The target is the probable chemoreceptor glutamine deamidase CheD 2 from Anaeromyxobacter.

Target sequence: MSLVTVGIGDLAVTGDPRAVIVTHGLGSCIALVAWDPGLRVGGMLHFQLPASALSPERALDAPGTFADTGIPLLFHRLYARGCRKEALVVKAAGGGSFNDRGGAFDIGRRNHAAMWRILRHARVAVVAEDVGGSRSRTVRLFLDSGRVTVQSGDQVAPL

Starting nanobody, numbered sequentially along the chain: QVQLVESGGGSVQAGGSLRLSCAASGTTLIRLLMGWFRQAPGKEREGVAALTTIPGSTYYADSVKGRFTVSLDNAKNTVYLQMNSLKPEDTALYYCAAGNLLADSALRPEEYDYWGQGTQVTVSA

Here is the predicted structure of the unmutated complex.
Amino acid sequence: MSLVTVGIGDLAVTGDPRAVIVTHGLGSCIALVAWDPGLRVGGMLHFQLPASALSPERALDAPGTFADTGIPLLFHRLYARGCRKEALVVKAAGGGSFNDRGGAFDIGRRNHAAMWRILRHARVAVVAEDVGGSRSRTVRLFLDSGRVTVQSGDQVAPL
Amino acid sequence: QVQLVESGGGSVQAGGSLRLSCAASGTTLIRLLMGWFRQAPGKEREGVAALTTIPGSTYYADSVKGRFTVSLDNAKNTVYLQMNSLKPEDTALYYCAAGNLLADSALRPEEYDYWGQGTQVTVSA
């Protein structure tokens, strides 16, 4: 087993069957996971904010930070490995809410909405989600199978 | 409301150079797959070059590799095609196009939603 850790605003793509891609501490951030079962290549993105327009310079320096730059980056890294869009199995987790203000200040909700808008426009389906609530999450993608798990506290569930 | 306006076409002798420009409005280039296509009389439209800002990927048809360079200027919201060592076979109407960043076939015209009117490039022997 080889752990590949993805931090905030970062991503990883691998075809190593021994790898487990992991990201920790998902509050309002979202982990987006994509898996190609035919090629056995997978990737994970941990994005923090919905839109790059707020900081164009940061979008160029750290594109994984934003949904609208990080999601295309994840997909193009998978395409560089030979993956096709229609073959990717896509899952997501995170997007929690941690204050009572709600609405436009609910970053988790905004992240989730931005992700769906981008993926729907590209005709990419999300086949499973564990989004919302007020839980901190750890997400793992196991490259030997494409299995995705979500951990919150001491509970671990398949996604 | 994405609008694309090409410029820079013209006539040149074989071995010469031209630089095409495509000014985009209605969005920023960071959110688009940008492509250059060409169509010669009696032939199908073919992909020439394409580019994304993120991850900064470029794609080229085999027939133009090493001779053409696609680039962008985010501040001017403009995509360029530098065409060097031009051949008579490069004579065509050249189009700028914009498509979804998640497209997995960057040189296929079916991946593009918005098209410019085209600019003529003529290369004489």

All structures and binding outcomes here are computed predictions, not measurements.

## Candidate 1

Is predicted binding up, down or flat after changing the binder's threonine 53 to methionine, asparagine 100 to glutamine, leucine 102 to methionine and aspartate 104 to tryptophan? In CDR2, Thr53 grazes target Leu60. In CDR3, Asn100 hydrogen-bonds to target His121, Leu102 rests against target Pro72, Phe75 and Ala122, and Asp104 forms a salt bridge with target Arg84.

Down, so the starting design remains the template. Met102 also reaches target Ile71, but Gln100 leaves target Ala122 and Trp104 replaces the salt bridge with packing. No single edit can be blamed.

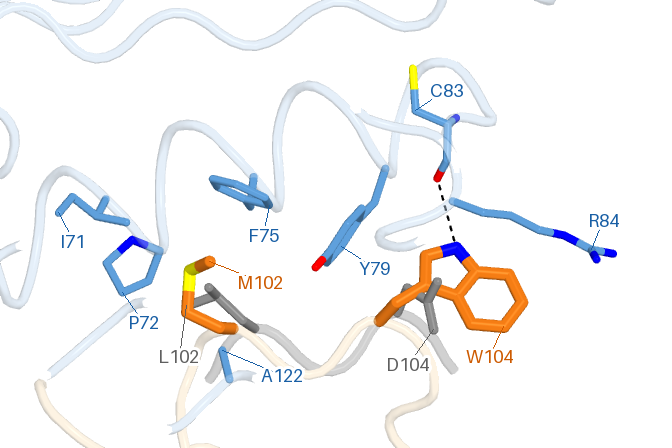
Leucine 102 to methionine and aspartate 104 to tryptophan near target Phe75, Tyr79 and Arg84, with old side chains gray, new ones orange and target residues blue. Only one of the repeated predictions is pictured each time, with dashes for its possible hydrogen bonds; the text goes by what most predictions agree on, which may be fewer bonds.

## Candidate 2

Should we expect threonine 53 to isoleucine, isoleucine 54 to tryptophan, leucine 102 to phenylalanine and aspartate 104 to glutamate to change binding? Alongside the contacts above, CDR2's Ile54 lies against target Leu60, Pro63 and Thr69.

Yes, predicted binding is far worse, with no reliable pose. Every edit adds bulk, so crowding is plausible.

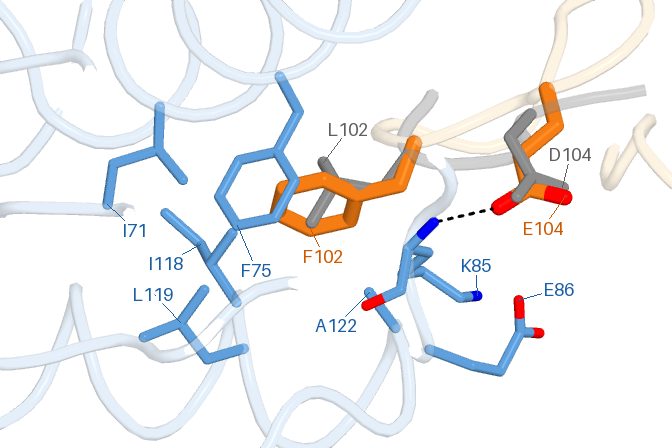
Leucine 102 to phenylalanine and aspartate 104 to glutamate near target Phe75, Lys85 and Ala122.

## Candidate 3

Does leucine 102 to isoleucine strengthen the predicted hold? Leu102 occupies a hydrophobic patch on the target's helices, and its backbone hydrogen-bonds to target Tyr79.

No, modelled binding weakens. Ile102 keeps the same partners, though the binder's Ile30 loses target Thr69. Local contacts don't explain the drop.

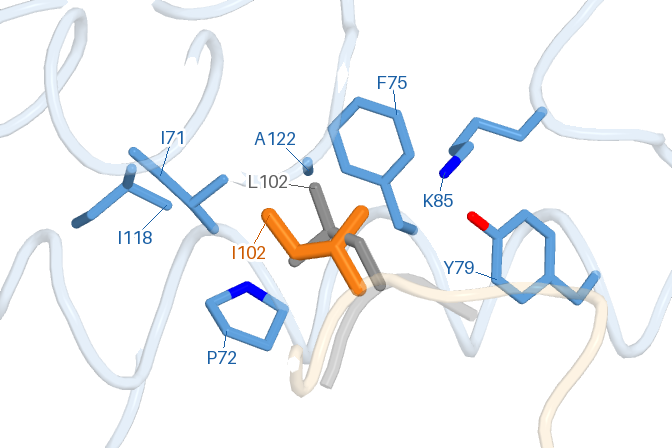
Leucine 102 to isoleucine near target Pro72, Phe75 and Ala122.

## Candidate 4

Would you agree that leucine 102 to tyrosine makes a better predicted binder? It replaces the same side chain between target Pro72, Phe75 and Ala122.

Disagree: it is predicted to be much worse, and no trustworthy pose emerges. A rigid ring with a polar tip may fit this greasy patch poorly.

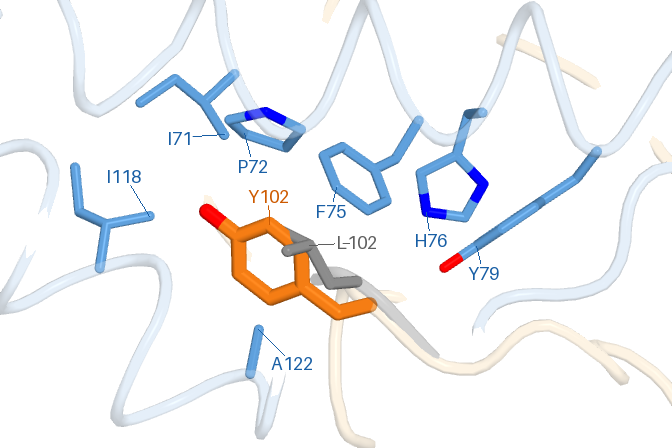
Leucine 102 to tyrosine near target Pro72, Phe75 and Ala122.

## Candidate 5

Up, down or flat for arginine 31 to leucine, leucine 32 to phenylalanine, leucine 102 to isoleucine and alanine 103 to serine? In CDR1, Arg31 makes a salt bridge with target Asp68, while Leu32 has no stable contact. Leu102 fills its patch, and Ala103 brushes target His76 and Tyr79.

Predicted binding is up, and all four edits enter the template. Leu31 packs against target Asp68, and the binder's Asn100 gains a hydrogen bond to the backbone of target His121. Since Ile102 alone hurt, the gain presumably needs at least one of the other edits.

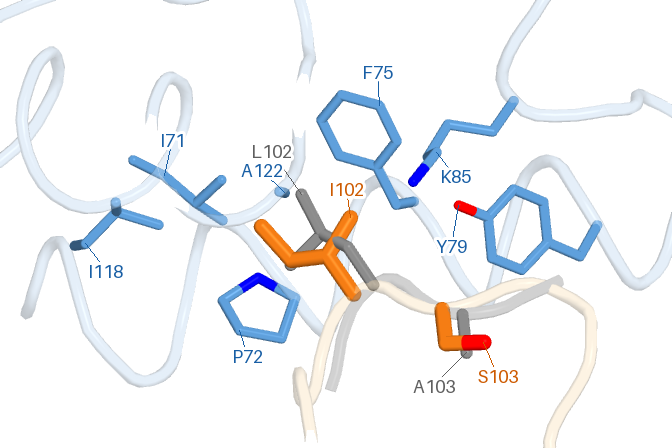
Leucine 102 to isoleucine and alanine 103 to serine near target Phe75, Tyr79 and Ala122.

## Candidate 6

Should leucine 31 to methionine, tyrosine 59 to methionine, aspartate 104 to glutamate and serine 105 to glycine leave binding intact? Leu31 touches target Asp68, and Asp104 pairs with target Arg84. Tyr59 and Ser105 skim target His76 and Arg84, respectively.

No, predicted binding falls sharply. Glu104 keeps the salt bridge, but the other edited positions lose touch, and Asn100 loses its bond to the target backbone. Glycine might also loosen CDR3.

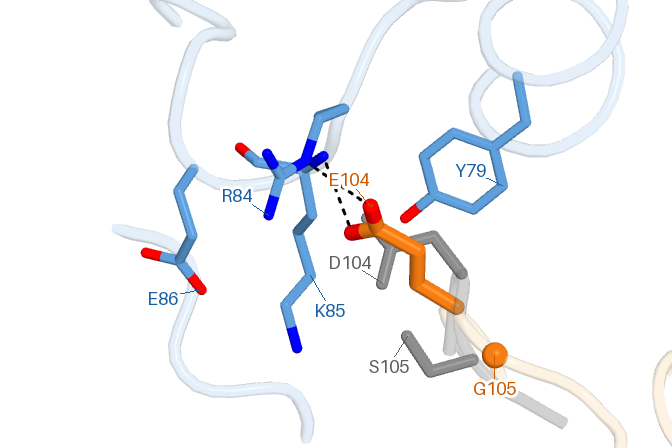
Aspartate 104 to glutamate and serine 105 to glycine near target Tyr79, Arg84 and Lys85.

## Candidate 7

Do leucine 31 to glutamate, proline 55 to phenylalanine, leucine 101 to methionine and isoleucine 102 to phenylalanine tighten the hold? Leu31 meets target Asp68, Pro55 meets target Leu73 and His76, and Leu101 and Ile102 share target Pro72.

No, modelled binding is far weaker. Both phenylalanines find extra partners, but Glu31 loses contact, perhaps repelled by target Asp68, and Asn100 again loses its bond to the target backbone.

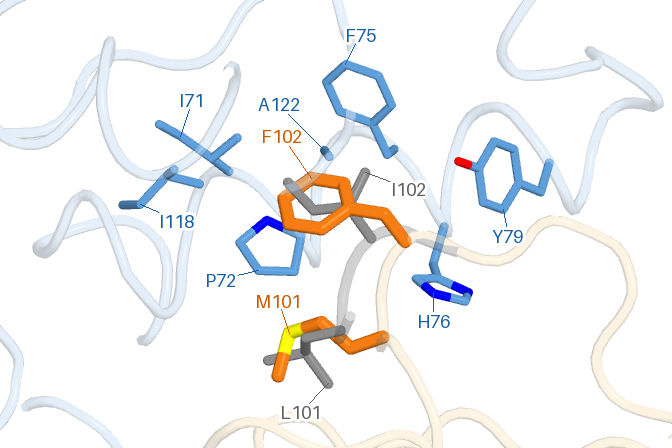
Isoleucine 102 to phenylalanine and leucine 101 to methionine near target Pro72, Phe75 and Ile118.

## Candidate 8

Suppose someone claims that asparagine 100 to phenylalanine improves predicted binding: do you agree? Asn100 bonds to the backbone of target His121 and packs against that residue and target Ala122.

Disagree: the prediction is far worse. Phe100 retains only packing with target His121, and neighboring Leu101 loses its backbone hydrogen bond to target His76. A ring cannot replace the amide's hydrogen bond and probably displaces the loop.

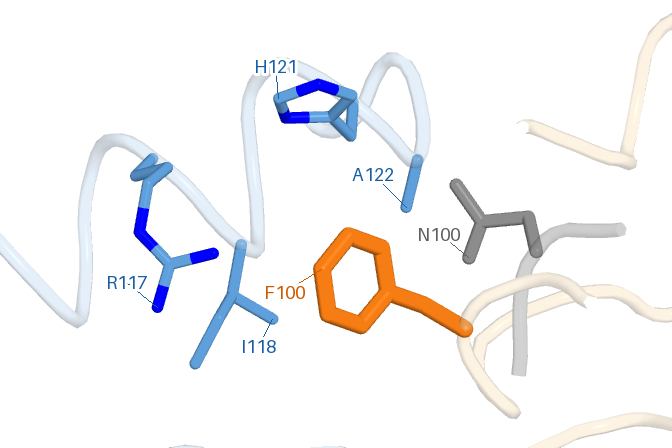
Asparagine 100 to phenylalanine near target His121 and Ala122.

## Candidate 9

Up, down or flat after serine 103 to aspartate? Ser103 makes only glancing contact with target His76 and Tyr79.

Far down in the prediction, with no dependable pose. A charge beside the binder's Asp104 may be unwelcome, or the spot may be too tight.

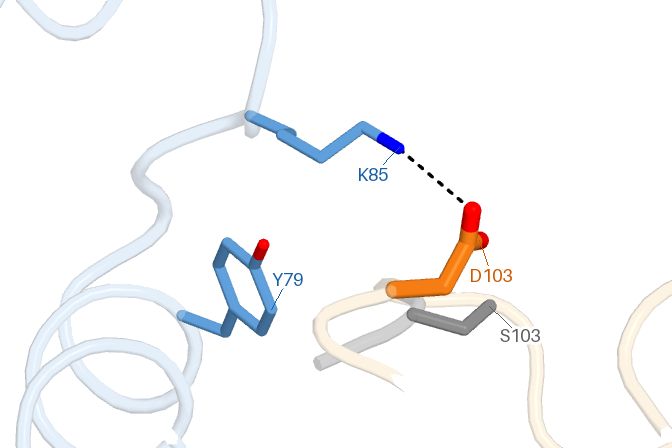
Serine 103 to aspartate near target Tyr79 and Lys85.

## Candidate 10

Should we expect isoleucine 54 to phenylalanine to preserve binding or change it? In this template, Ile54 sits against target Pro63 and Thr69.

It changes predicted binding for the worse. Phe54 keeps both partners and adds target Leu73, so the contacts don't account for the loss. The ring may fit less comfortably.

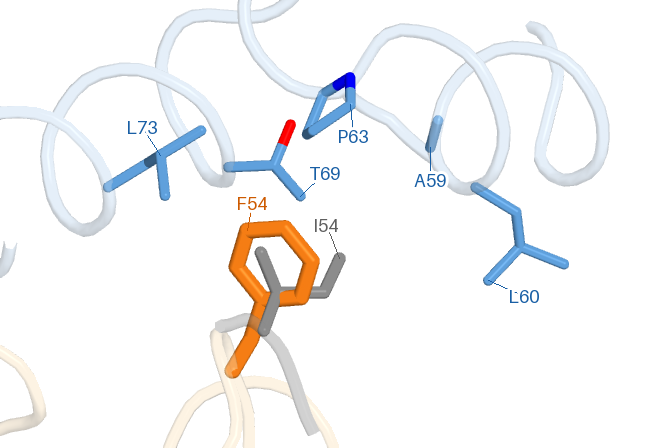
Isoleucine 54 to phenylalanine near target Pro63, Thr69 and Leu73.

## Candidate 11

Does isoleucine 102 to arginine strengthen the grip? Ile102 nestles among target Pro72, Phe75 and Ala122.

No, computed binding is much weaker, and the pose becomes uncertain. Burying a long, charged side chain among nonpolar ones is probably costly.

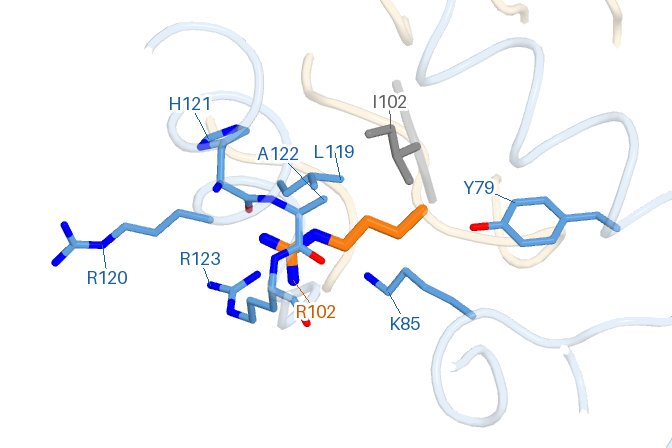
Isoleucine 102 to arginine, overlaid on the template's pose, near target Tyr79, His121 and Ala122.

## Candidate 12

Is it fair to say that aspartate 104 to serine gives a better predicted binder? Besides its salt bridge to target Arg84, Asp104 packs on target Tyr79 and Lys85 and hydrogen-bonds to the latter's backbone.

No, the two are predicted to be about equal, and the template keeps aspartate. Ser104 touches only target Tyr79. The lost polar bonds may barely repay the cost of shedding water.

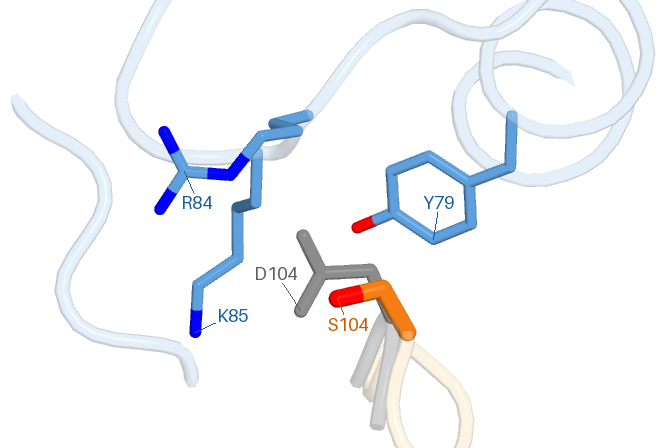
Aspartate 104 to serine near target Tyr79, Arg84 and Lys85.

## Candidate 13

Which way does binding move with aspartate 113 to asparagine? Asp113, late in CDR3, hydrogen-bonds to target His121.

Predicted binding goes steeply down. Asn113 keeps that bond, while the binder's Asp104 loses its salt bridge. Candidate 12 tolerated that loss, so the charge at 113 may itself matter, for the histidine or for the loop's shape.

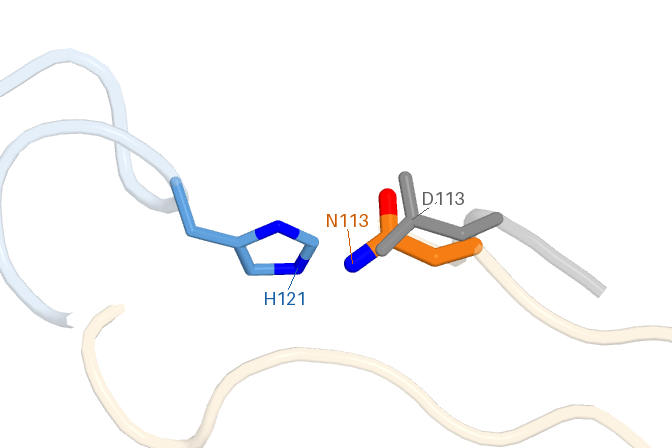
Aspartate 113 to asparagine beside target His121.

## Candidate 14

Will binding stay intact with leucine 31 to phenylalanine, asparagine 100 to threonine, isoleucine 102 to phenylalanine and aspartate 104 to serine? The old residues contact target Asp68, His121, Phe75 and Arg84, respectively.

No, it is predicted to be far worse, without a credible pose. Ser104 was harmless alone, so suspicion falls on the added rings and the shorter side chain at 100.

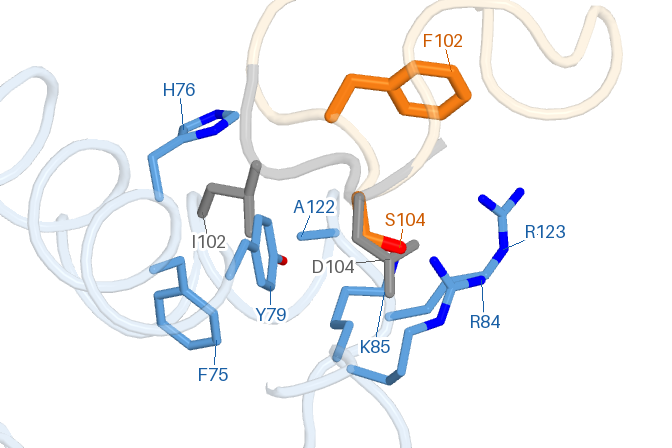
Isoleucine 102 to phenylalanine and aspartate 104 to serine, overlaid on the template's pose, near target Phe75, Tyr79 and Arg84.

## Candidate 15

Do isoleucine 54 to tyrosine, serine 103 to leucine, aspartate 104 to tryptophan and serine 105 to tryptophan strengthen the hold? Ile54 covers target Pro63 and Thr69, while the CDR3 trio runs past target Tyr79, Arg84 and Lys85.

No, modelled binding drops heavily, and no pose is convincing. So much added bulk probably cannot fit.

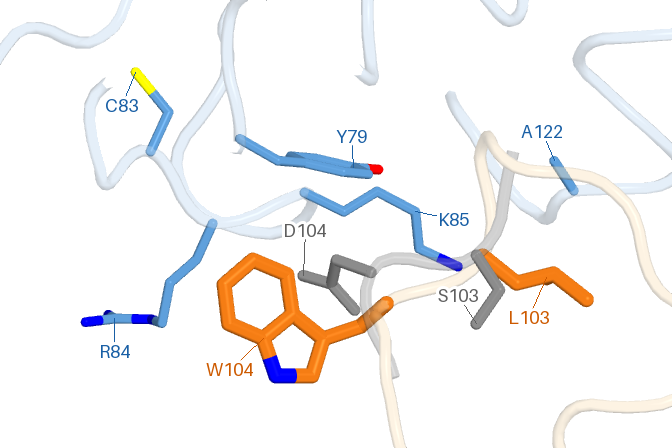
Aspartate 104 to tryptophan and serine 103 to leucine near target Tyr79, Arg84 and Lys85.

## Candidate 16

Agree or disagree: glutamate 110 to aspartate makes a better predicted binder? Glu110 lies in CDR3 without any lasting target contact.

Agree, predicted binding improves, and Asp110 joins the template. It makes no steady contact either, so any explanation is indirect, perhaps a better-supported loop.

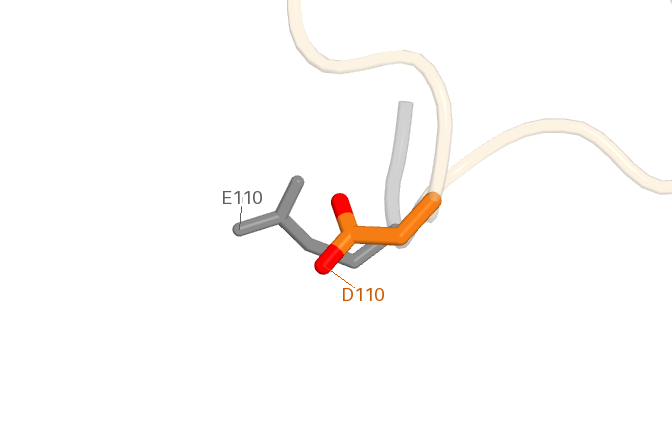
Glutamate 110 to aspartate, with no target residue close enough to draw.

## Candidate 17

Up, down or flat for serine 57 to lysine? Ser57, in CDR2, has no consistent partner on the target.

Predicted binding is up, and Lys57 is kept. It also lacks a steady partner, so the contacts leave this gain unexplained.

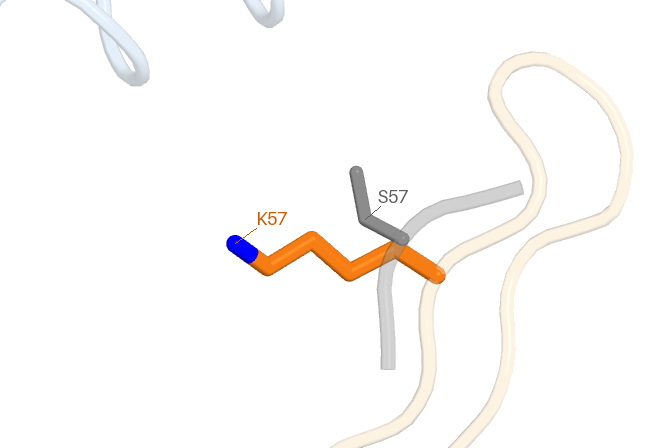
Serine 57 to lysine, with no target residue close enough to draw.

## What this target wants

Candidate 17 is the best overall, with a confidently modelled interface and far better predicted binding than the start. It carries Leu31, Phe32, Lys57, Ile102, Ser103 and Asp110.

Final sequence: QVQLVESGGGSVQAGGSLRLSCAASGTTLILFLMGWFRQAPGKEREGVAALTTIPGKTYYADSVKGRFTVSLDNAKNTVYLQMNSLKPEDTALYYCAAGNLISDSALRPDEYDYWGQGTQVTVSA

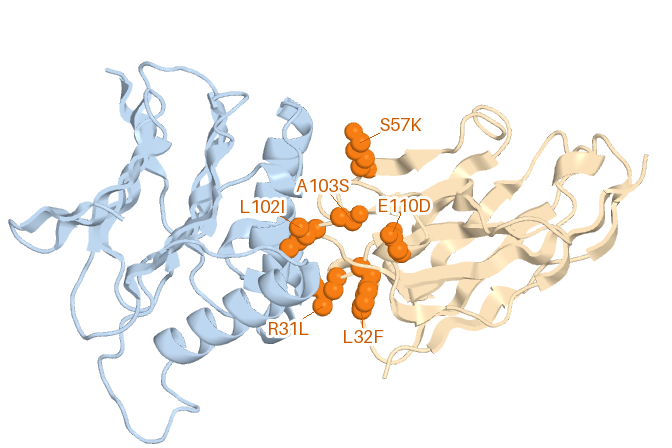
The final complex, with the target pale blue, the binder pale orange and side chains that differ from the start as orange spheres.

The predictions favor medium-sized hydrophobic side chains against the target's helices. The binder's Leu101 and Ile102 cover target Pro72, with Ile102 also reaching target Phe75 and Ala122, and their backbones bond to target His76 and Tyr79. In CDR2, Ile54 and Pro55 span target Leu60, Pro63, Thr69, Leu73 and His76, while CDR1's Leu31 rests on target Asp68.

At target His121, the predictions favor the binder's small amide at 100 and its negative charge at 113. Binder position 103 does best small and uncharged. Asp104 and Ser105 both bond to target Arg84 in the final model, although serine served about as well at 104.

They disfavor aromatic rings at binder positions 54, 100 and 102, arginine at 102 and aspartate at 103. Extra contacts alone do not ensure better predicted binding, and positions without steady contact, such as 57 and 110, are worth exploring.